Client: The target is the arginine repressor from Pseudonocardiaceae.

Target sequence: MESRMDQRERTEILEAAGFTVLGEAADVHGTTPEAATRSVANLAVRPQIRVDAEADDSVGRTEQAWRDNAEAVGLLAEDGSCYVCITGPGAFELPWALVRPPSRPGFLSGLLERAGSIDVVSIAASGSPVVGLFEEEDENWIINVELPR

Starting minibinder sequence: HFKNPLRIAATVGDKTVNFLEKNKGHFSEKDVRKIRRKISKLLNDQQELSDEELTKRAKDILKSVKKGLKDPDEESEDDLEELIENVEEALAQ

Structure prediction before any mutation:
């Protein structure tokens, strides 16, 4: 039986993938990781960005698309930080991780190797937007959802 | 085999929570907390579940909603029918 992830294991995964882990929060303006995931992972929501997942460089291209989208939608704070939730058994019971993504490429392949998935849900420190990154069959999707203030 | 069990679980959870919030006068607080706990467990367990088990969990959430709904009126019955349809659509992918 696979054990449930705790905060220390998540921090190890994130740091090994190249993130700087700065702290945690139970919610961001009242939005928990579970609530954010329900809003952005919903089957009714459509991606703003779709990346071909069949190419050998698909993970790298997906990471670049995520970085470009994060800048465009204001996901990152002035210090480069945002809140994230990664997948794993029990992951959505954990608080948000406050992280700074590395400037050097490779964090998404690191997450794939260490967490087994590229799936990431993020929220801006202001409480909006929520950004979802999800592996689909032939594509990787980046979905932005604005939440009420 | 479900392509994206996370999105199925999230859809079931979101639609159910919205239904409960819209119809909160028709539920006890205890029943709302029980149903929300089942949703949270579904979301946290989904990647370990087979398609059959995920389906059973989603349908169990619907059963709990149906059982907990008190004094339904036309609007709450219409909302429940919509919830059931949305959950079945999510499970059909």
């Amino acid at each position: 039986m696979e054990s449930r992830m705790d905060q220390r294991e998540r921090t190890e995964i994130l740091e090994a993938a190249g993130f700087t882990v700065l702290g945690e929060a139970a919610d961001v303006h009242g939005t928990t990781p579970e609530a954010a995931t329900r809003s952005v992972a919903n089957l009714a929501v459509r991606p703003q960005i779709r990346v071909d997942a069949e190419a050998d460089d698909s993970v790298g291209r997906t990471e670049q698309a995520w970085r470009d989208n994060a800048e465009a939608v204001g996901l990152l704070a002035e210090d480069g930080s945002c809140y994230v939730c990664i997948t794993g058994p029990g992951a959505f019971e954990l608080p948000w991780a406050l992280v700074r993504p590395p400037s050097r490429p490779g964090f998404l392949s690191g997450l794939l190797e260490r967490a087994g998935s590229i799936d990431v849900v993020s929220i801006a420190a202001s409480g909006s937007p929520v950004v979802g990154l999800f592996e689909e069959e032939d594509e990787n999707w980046i979905i932005n959802v604005e939440l009420p203030r | 085999h479900f392509k994206n069990p996370l999105r199925i679980a999230a859809t079931v959870g979101d639609k159910t929570v919205n239904f409960l919030e819209k119809n909160k006068g028709h539920f006890s607080e205890k029943d709302v907390r029980k149903i929300r706990r089942k949703i949270s467990k579904l979301l946290n367990d989904q990647q370990e579940l087979s398609d059959e088990e995920l389906t059973k969990r989603a349908k169990d959430i619907l059963k709990s909603v149906k059982k907990g709904l008190k004094d339904p009126d036309e609007e709450s019955e219409d909302d429940l029918e919509e919830l059931i349809e949305n959950v079945e659509e999510a499970l059909a992918q």

Consultant: The structures and binding changes discussed here are all computational predictions rather than measurements.

Client: In the first trial, does Asn44Met make this a weaker binder?

Consultant: Yes, it is predicted to be weaker. Asn44, in the binder's second helix, rests against target Gly90, Phe92 and Glu93 and hydrogen-bonds to their backbone. Methionine lacks the side-chain amide suited to such bonds, but the variant cannot be placed reliably, so the cause is uncertain. The starting design remains the baseline.

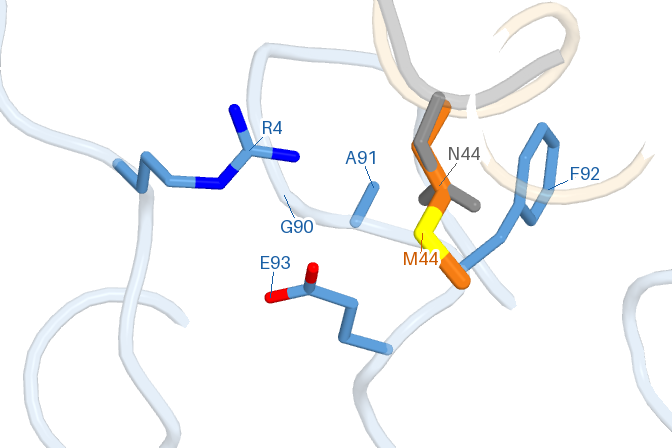
Asn44Met beside target Gly90, Phe92 and Glu93, with the old side chain gray, the new one orange and target residues blue. Each close-up shows one of several predicted models, with close polar atoms joined by dashes; the discussion ignores those that don't recur across predictions.

Client: How does Leu6Tyr affect the bound state?

Consultant: The modelled bound state is destabilised. Leu6, in the binder's first helix, makes hydrophobic contact with target Phe92 and Phe134. Tyrosine gives no dependable pose, perhaps because its larger, hydroxyl-bearing ring fits that patch poorly. Leucine stays.

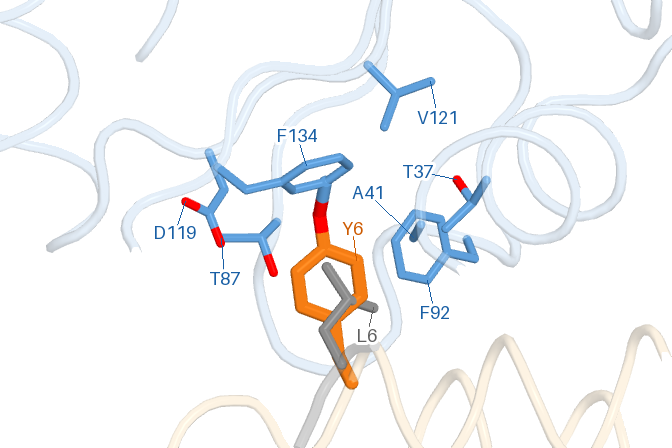
Leu6Tyr near target Ala41, Phe92 and Phe134.

Client: Does Lys30Glu strengthen binding?

Consultant: Yes, it strengthens predicted binding and joins the baseline. Neither residue at this second-helix position keeps in touch with the target, so contacts do not explain the gain.

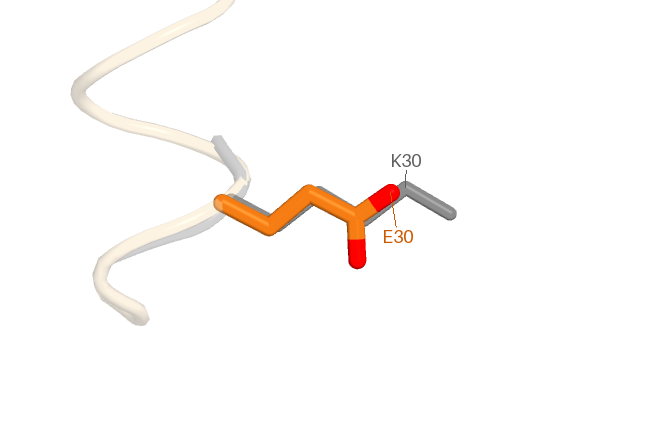
Lys30Glu, with no target residue close enough to draw.

Client: Does Asp14Glu weaken the binder's hold?

Consultant: No, the predicted hold is stronger. On the first helix, Asp14 lies against target Arg38 and hydrogen-bonds to target Asn42. Glutamate gives up that bond but adds a salt bridge to Arg38, plausibly through its longer reach. Binder Leu6 also gains contact with target Ala41, and binder Ala10 with target Asn42. The baseline is now Lys30Glu/Asp14Glu.

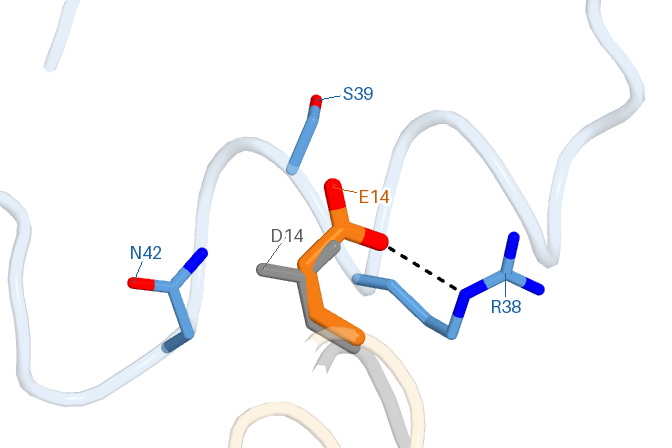
Asp14Glu beside target Arg38, Ser39 and Asn42.

Client: How would you characterise the impact of Arg7Asn on the bound state?

Consultant: It is greatly destabilised in the prediction. From the first helix, Arg7 hydrogen-bonds to the backbone of target Ala41, Asn42 and Val45, and lies against target Ala41, Leu43 and Trp141. Asparagine is probably too short to span this site, and no reliable pose emerges. Arginine stays.

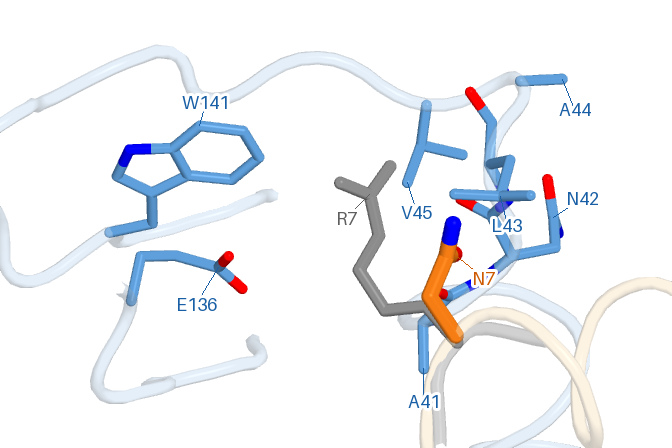
Arg7Asn overlaid on the baseline pose, near target Ala41, Asn42 and Val45.

Client: Does Gln47Val tighten binding?

Consultant: No, predicted binding gets much weaker. Gln47, on the second helix, touches target Gly88. Valine meets target Pro89 instead, and binder Leu6 loses target Ala41. Valine branches close to the backbone and tends to suit helices poorly, so it may disturb how the binder sits. Glutamine is retained.

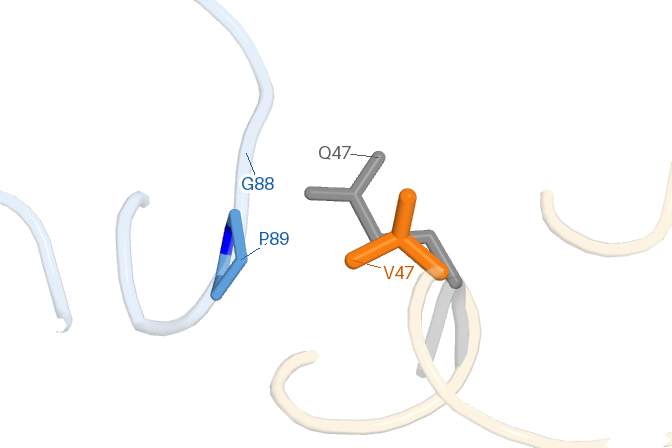
Gln47Val beside target Gly88 and Pro89.

Client: Does Arg7Glu make this a weaker binder?

Consultant: Yes, it is predicted to be far weaker, with no trustworthy placement on the target. Arginine probably donates its hydrogen bonds to the target's backbone carbonyls, which a negatively charged glutamate side chain cannot do. The baseline stands.

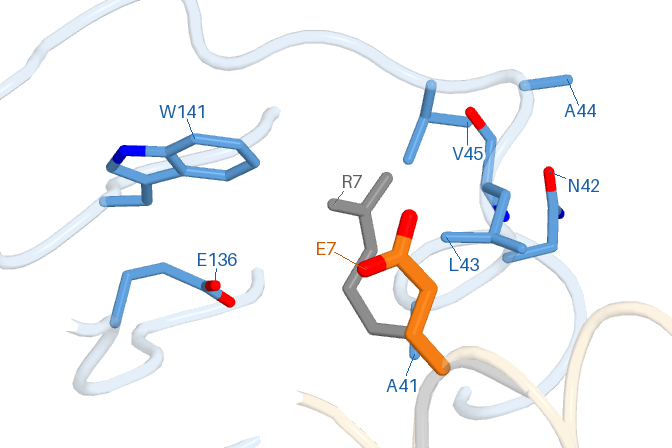
Arg7Glu overlaid on the baseline pose, near target Asn42, Val45 and Glu136.

Client: What does binder Leu43Ile do to the bound state?

Consultant: It sharply destabilises the modelled complex. This second-helix leucine sits against target Glu34 and Arg38. Isoleucine keeps Arg38 but trades Glu34 for target Phe92. Meanwhile, binder Thr11 gains target Asn42 and binder Leu6 loses target Ala41. The side chains are equal in size, so shape is the likely issue. Leucine stays.

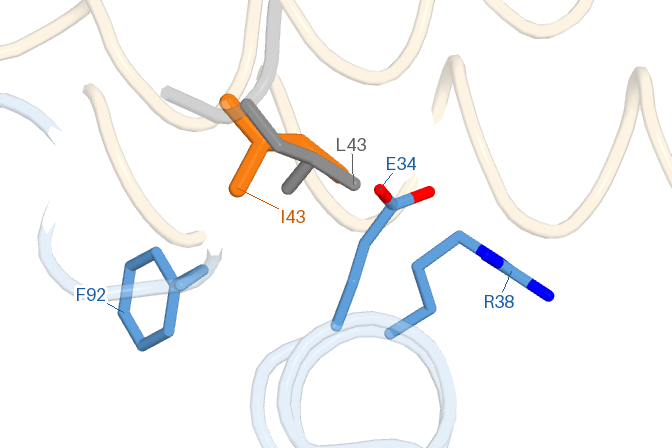
Binder Leu43Ile among target Glu34, Arg38 and Phe92.

Client: Does Arg7Lys strengthen binding?

Consultant: No, computed binding gets far weaker, and the pose is uncertain. Lysine preserves the positive charge, which suggests that charge alone is insufficient. Its amine probably cannot bridge the backbone of target Ala41, Asn42 and Val45 as arginine's broad guanidinium group does. The mutation is dropped.

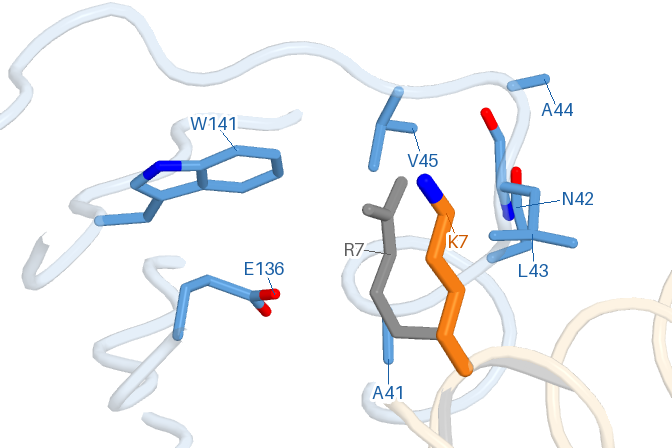
Arg7Lys overlaid on the baseline pose, near target Ala41, Asn42 and Val45.

Client: Does Asn44Lys weaken binding?

Consultant: Yes, predicted binding is much weaker. In this baseline, Asn44 has a backbone hydrogen bond to target Arg4 as well as its bonds to target Gly90, Phe92 and Glu93. Lysine yields no convincing pose. Like methionine, it may be too long and flexible to settle here. Asparagine remains.

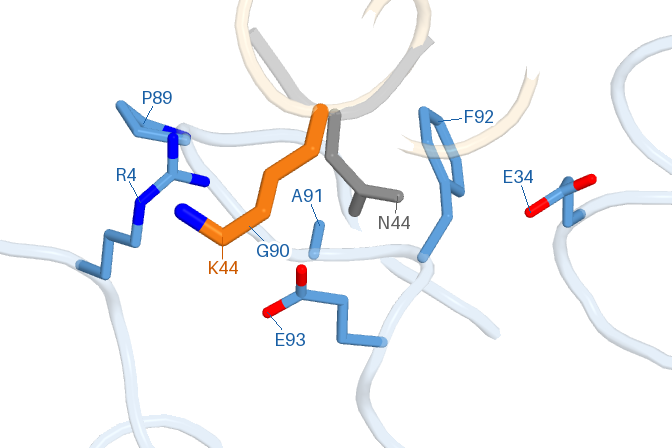
Asn44Lys overlaid on the baseline pose, near target Arg4, Gly90, Phe92 and Glu93.

Client: How would you characterise the effect of Asn4Leu on the complex?

Consultant: The modelled complex is strongly destabilised. Asn4, in the loop before the binder's first helix, hydrogen-bonds to target Glu136. Leucine's nonpolar side chain cannot supply that bond, a plausible cause, although the variant's position is unresolved. The baseline is unchanged.

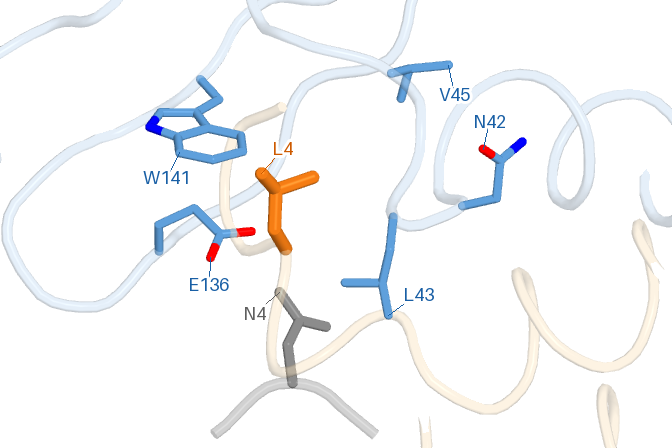
Asn4Leu overlaid on the baseline pose, near target Glu136 and Trp141.

Client: Does Lys59Tyr improve binding?

Consultant: No, predicted binding stays about the same. Neither side chain at this third-helix position makes lasting contact with the target. Binder Thr11 loses its packing against target Leu43 at no evident cost. The mutation is not carried forward.

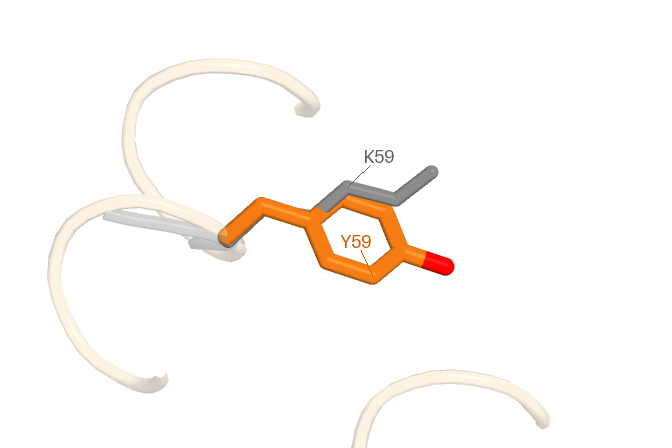
Lys59Tyr, with no target residue close enough to draw.

Client: Does Arg7Tyr make the binder weaker?

Consultant: Yes, far weaker in the prediction, with no reliable pose. A ring might offer packing near target Leu43 and Trp141, but tyrosine's hydroxyl is unlikely to replace arginine's network of backbone hydrogen bonds. Losing that network would also account for the asparagine, glutamate and lysine results. Arg7 stays.

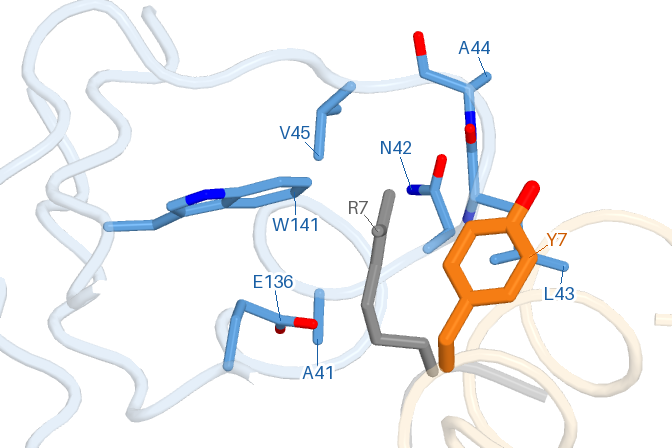
Arg7Tyr overlaid on the baseline pose, near target Leu43, Val45 and Trp141.

Client: What is the impact of Arg37Glu on the bound state?

Consultant: The predicted bound state is stabilised, and the mutation enters the baseline. Neither residue at this second-helix site steadily engages the target, so the contacts offer no explanation. As with Lys30Glu, a positive charge becomes negative, which might help through longer-range electrostatics or the binder's own stability.

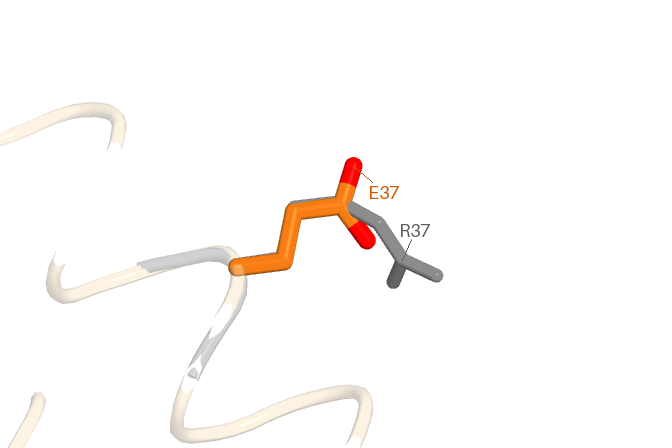
Arg37Glu, with no target residue close enough to draw.

Client: Does Gln47Lys strengthen binding?

Consultant: No, computed binding is about the same. Gln47 now rests on target Gly88 and Pro89, whereas lysine only grazes target Thr87, Gly88, Ser117 and Asp119. Binder Asn44 gains a hydrogen bond to the backbone of target Ala91, while binder Leu6 loses target Phe92. Set beside valine, this suggests that a long, helix-friendly side chain is tolerated here. The baseline keeps glutamine.

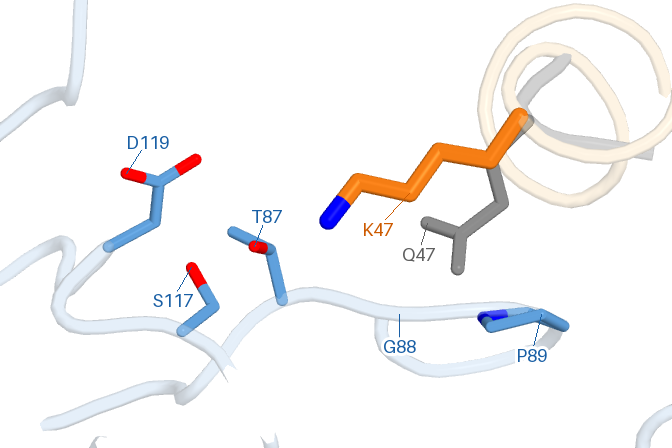
Gln47Lys near target Thr87, Gly88, Pro89, Ser117 and Asp119.

Client: Does Thr11Ser weaken binding?

Consultant: Yes, binding is expected to be weaker. Both residues at this first-helix position touch target Leu43 and hydrogen-bond to its backbone, and with serine, binder Arg7 even regains a contact with target Trp141 that the current baseline lacks. The contacts leave the decline unexplained, though threonine's extra methyl group may give a closer fit. Threonine stays.

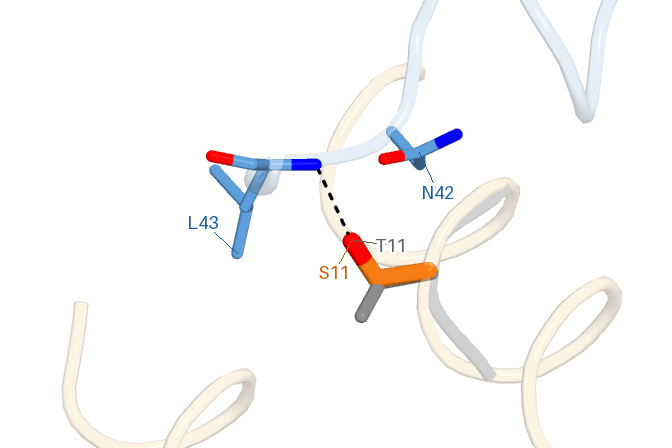
Thr11Ser beside target Asn42 and Leu43.

Client: How would you characterise the impact of Asn44Phe on the bound state?

Consultant: Its predicted stability is essentially unaltered. Phenylalanine gives up the hydrogen bonds to target Gly90, Phe92 and Glu93 and lies against target Glu34, Phe92 and Glu93. Binder Leu43 loses target Arg38, and binder Gln47 and Glu48 both lose target Pro89. The rigid ring's packing may compensate in a way that methionine and lysine cannot, although those appear in earlier baselines. Asparagine is retained.

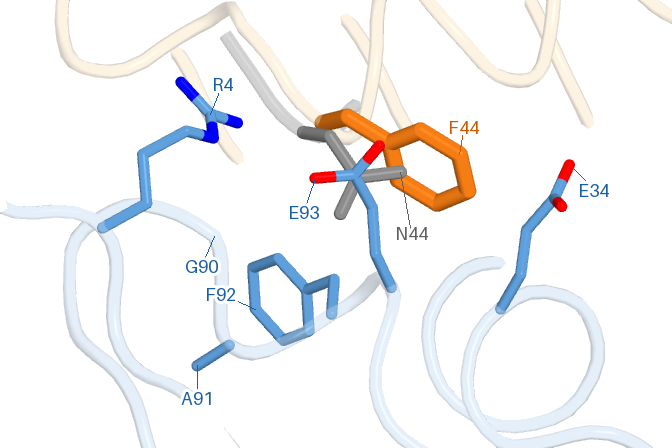
Asn44Phe near target Glu34, Gly90, Phe92 and Glu93.

Client: Which design is best overall?

Consultant: It is Asp14Glu/Lys30Glu/Arg37Glu, which has a confidently modelled interface and is predicted to bind far better than the start.

Final sequence: HFKNPLRIAATVGEKTVNFLEKNKGHFSEEDVRKIREKISKLLNDQQELSDEELTKRAKDILKSVKKGLKDPDEESEDDLEELIENVEEALAQ

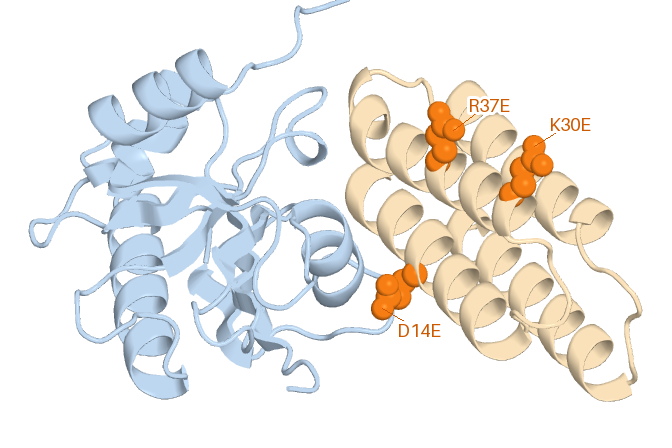
The final complex, with the target pale blue, the binder pale orange and the Asp14Glu/Lys30Glu/Arg37Glu side chains as orange spheres.

Client: What does this target want from a binder?

Consultant: On the binder's first helix, the predictions favor arginine at position 7, bonded to the backbone of target Ala41, Asn42 and Val45, and glutamate at 14, paired with target Arg38. They also favor leucine at 6 against target Phe92 and Phe134, threonine at 11 against target Leu43 and, in the preceding loop, asparagine at 4 bonded to target Glu136.

On the second helix, they favor leucine at 43 against target Glu34 and Arg38. Binder position 44 accepts either asparagine's hydrogen bonding or phenylalanine's packing beside target Phe92 and Glu93, and 47 accepts glutamine or lysine. Glutamate is preferred at 30 and 37, despite making no steady target contact.

The predictions argue against replacing binder Arg7, even with lysine, and against leucine at 4, tyrosine at 6, serine at 11, and methionine or lysine at 44. They also disfavor branching next to the backbone at 43 and 47, as in isoleucine and valine. At the key contacts, matching a side chain's charge or size appears insufficient unless its shape and reach also fit.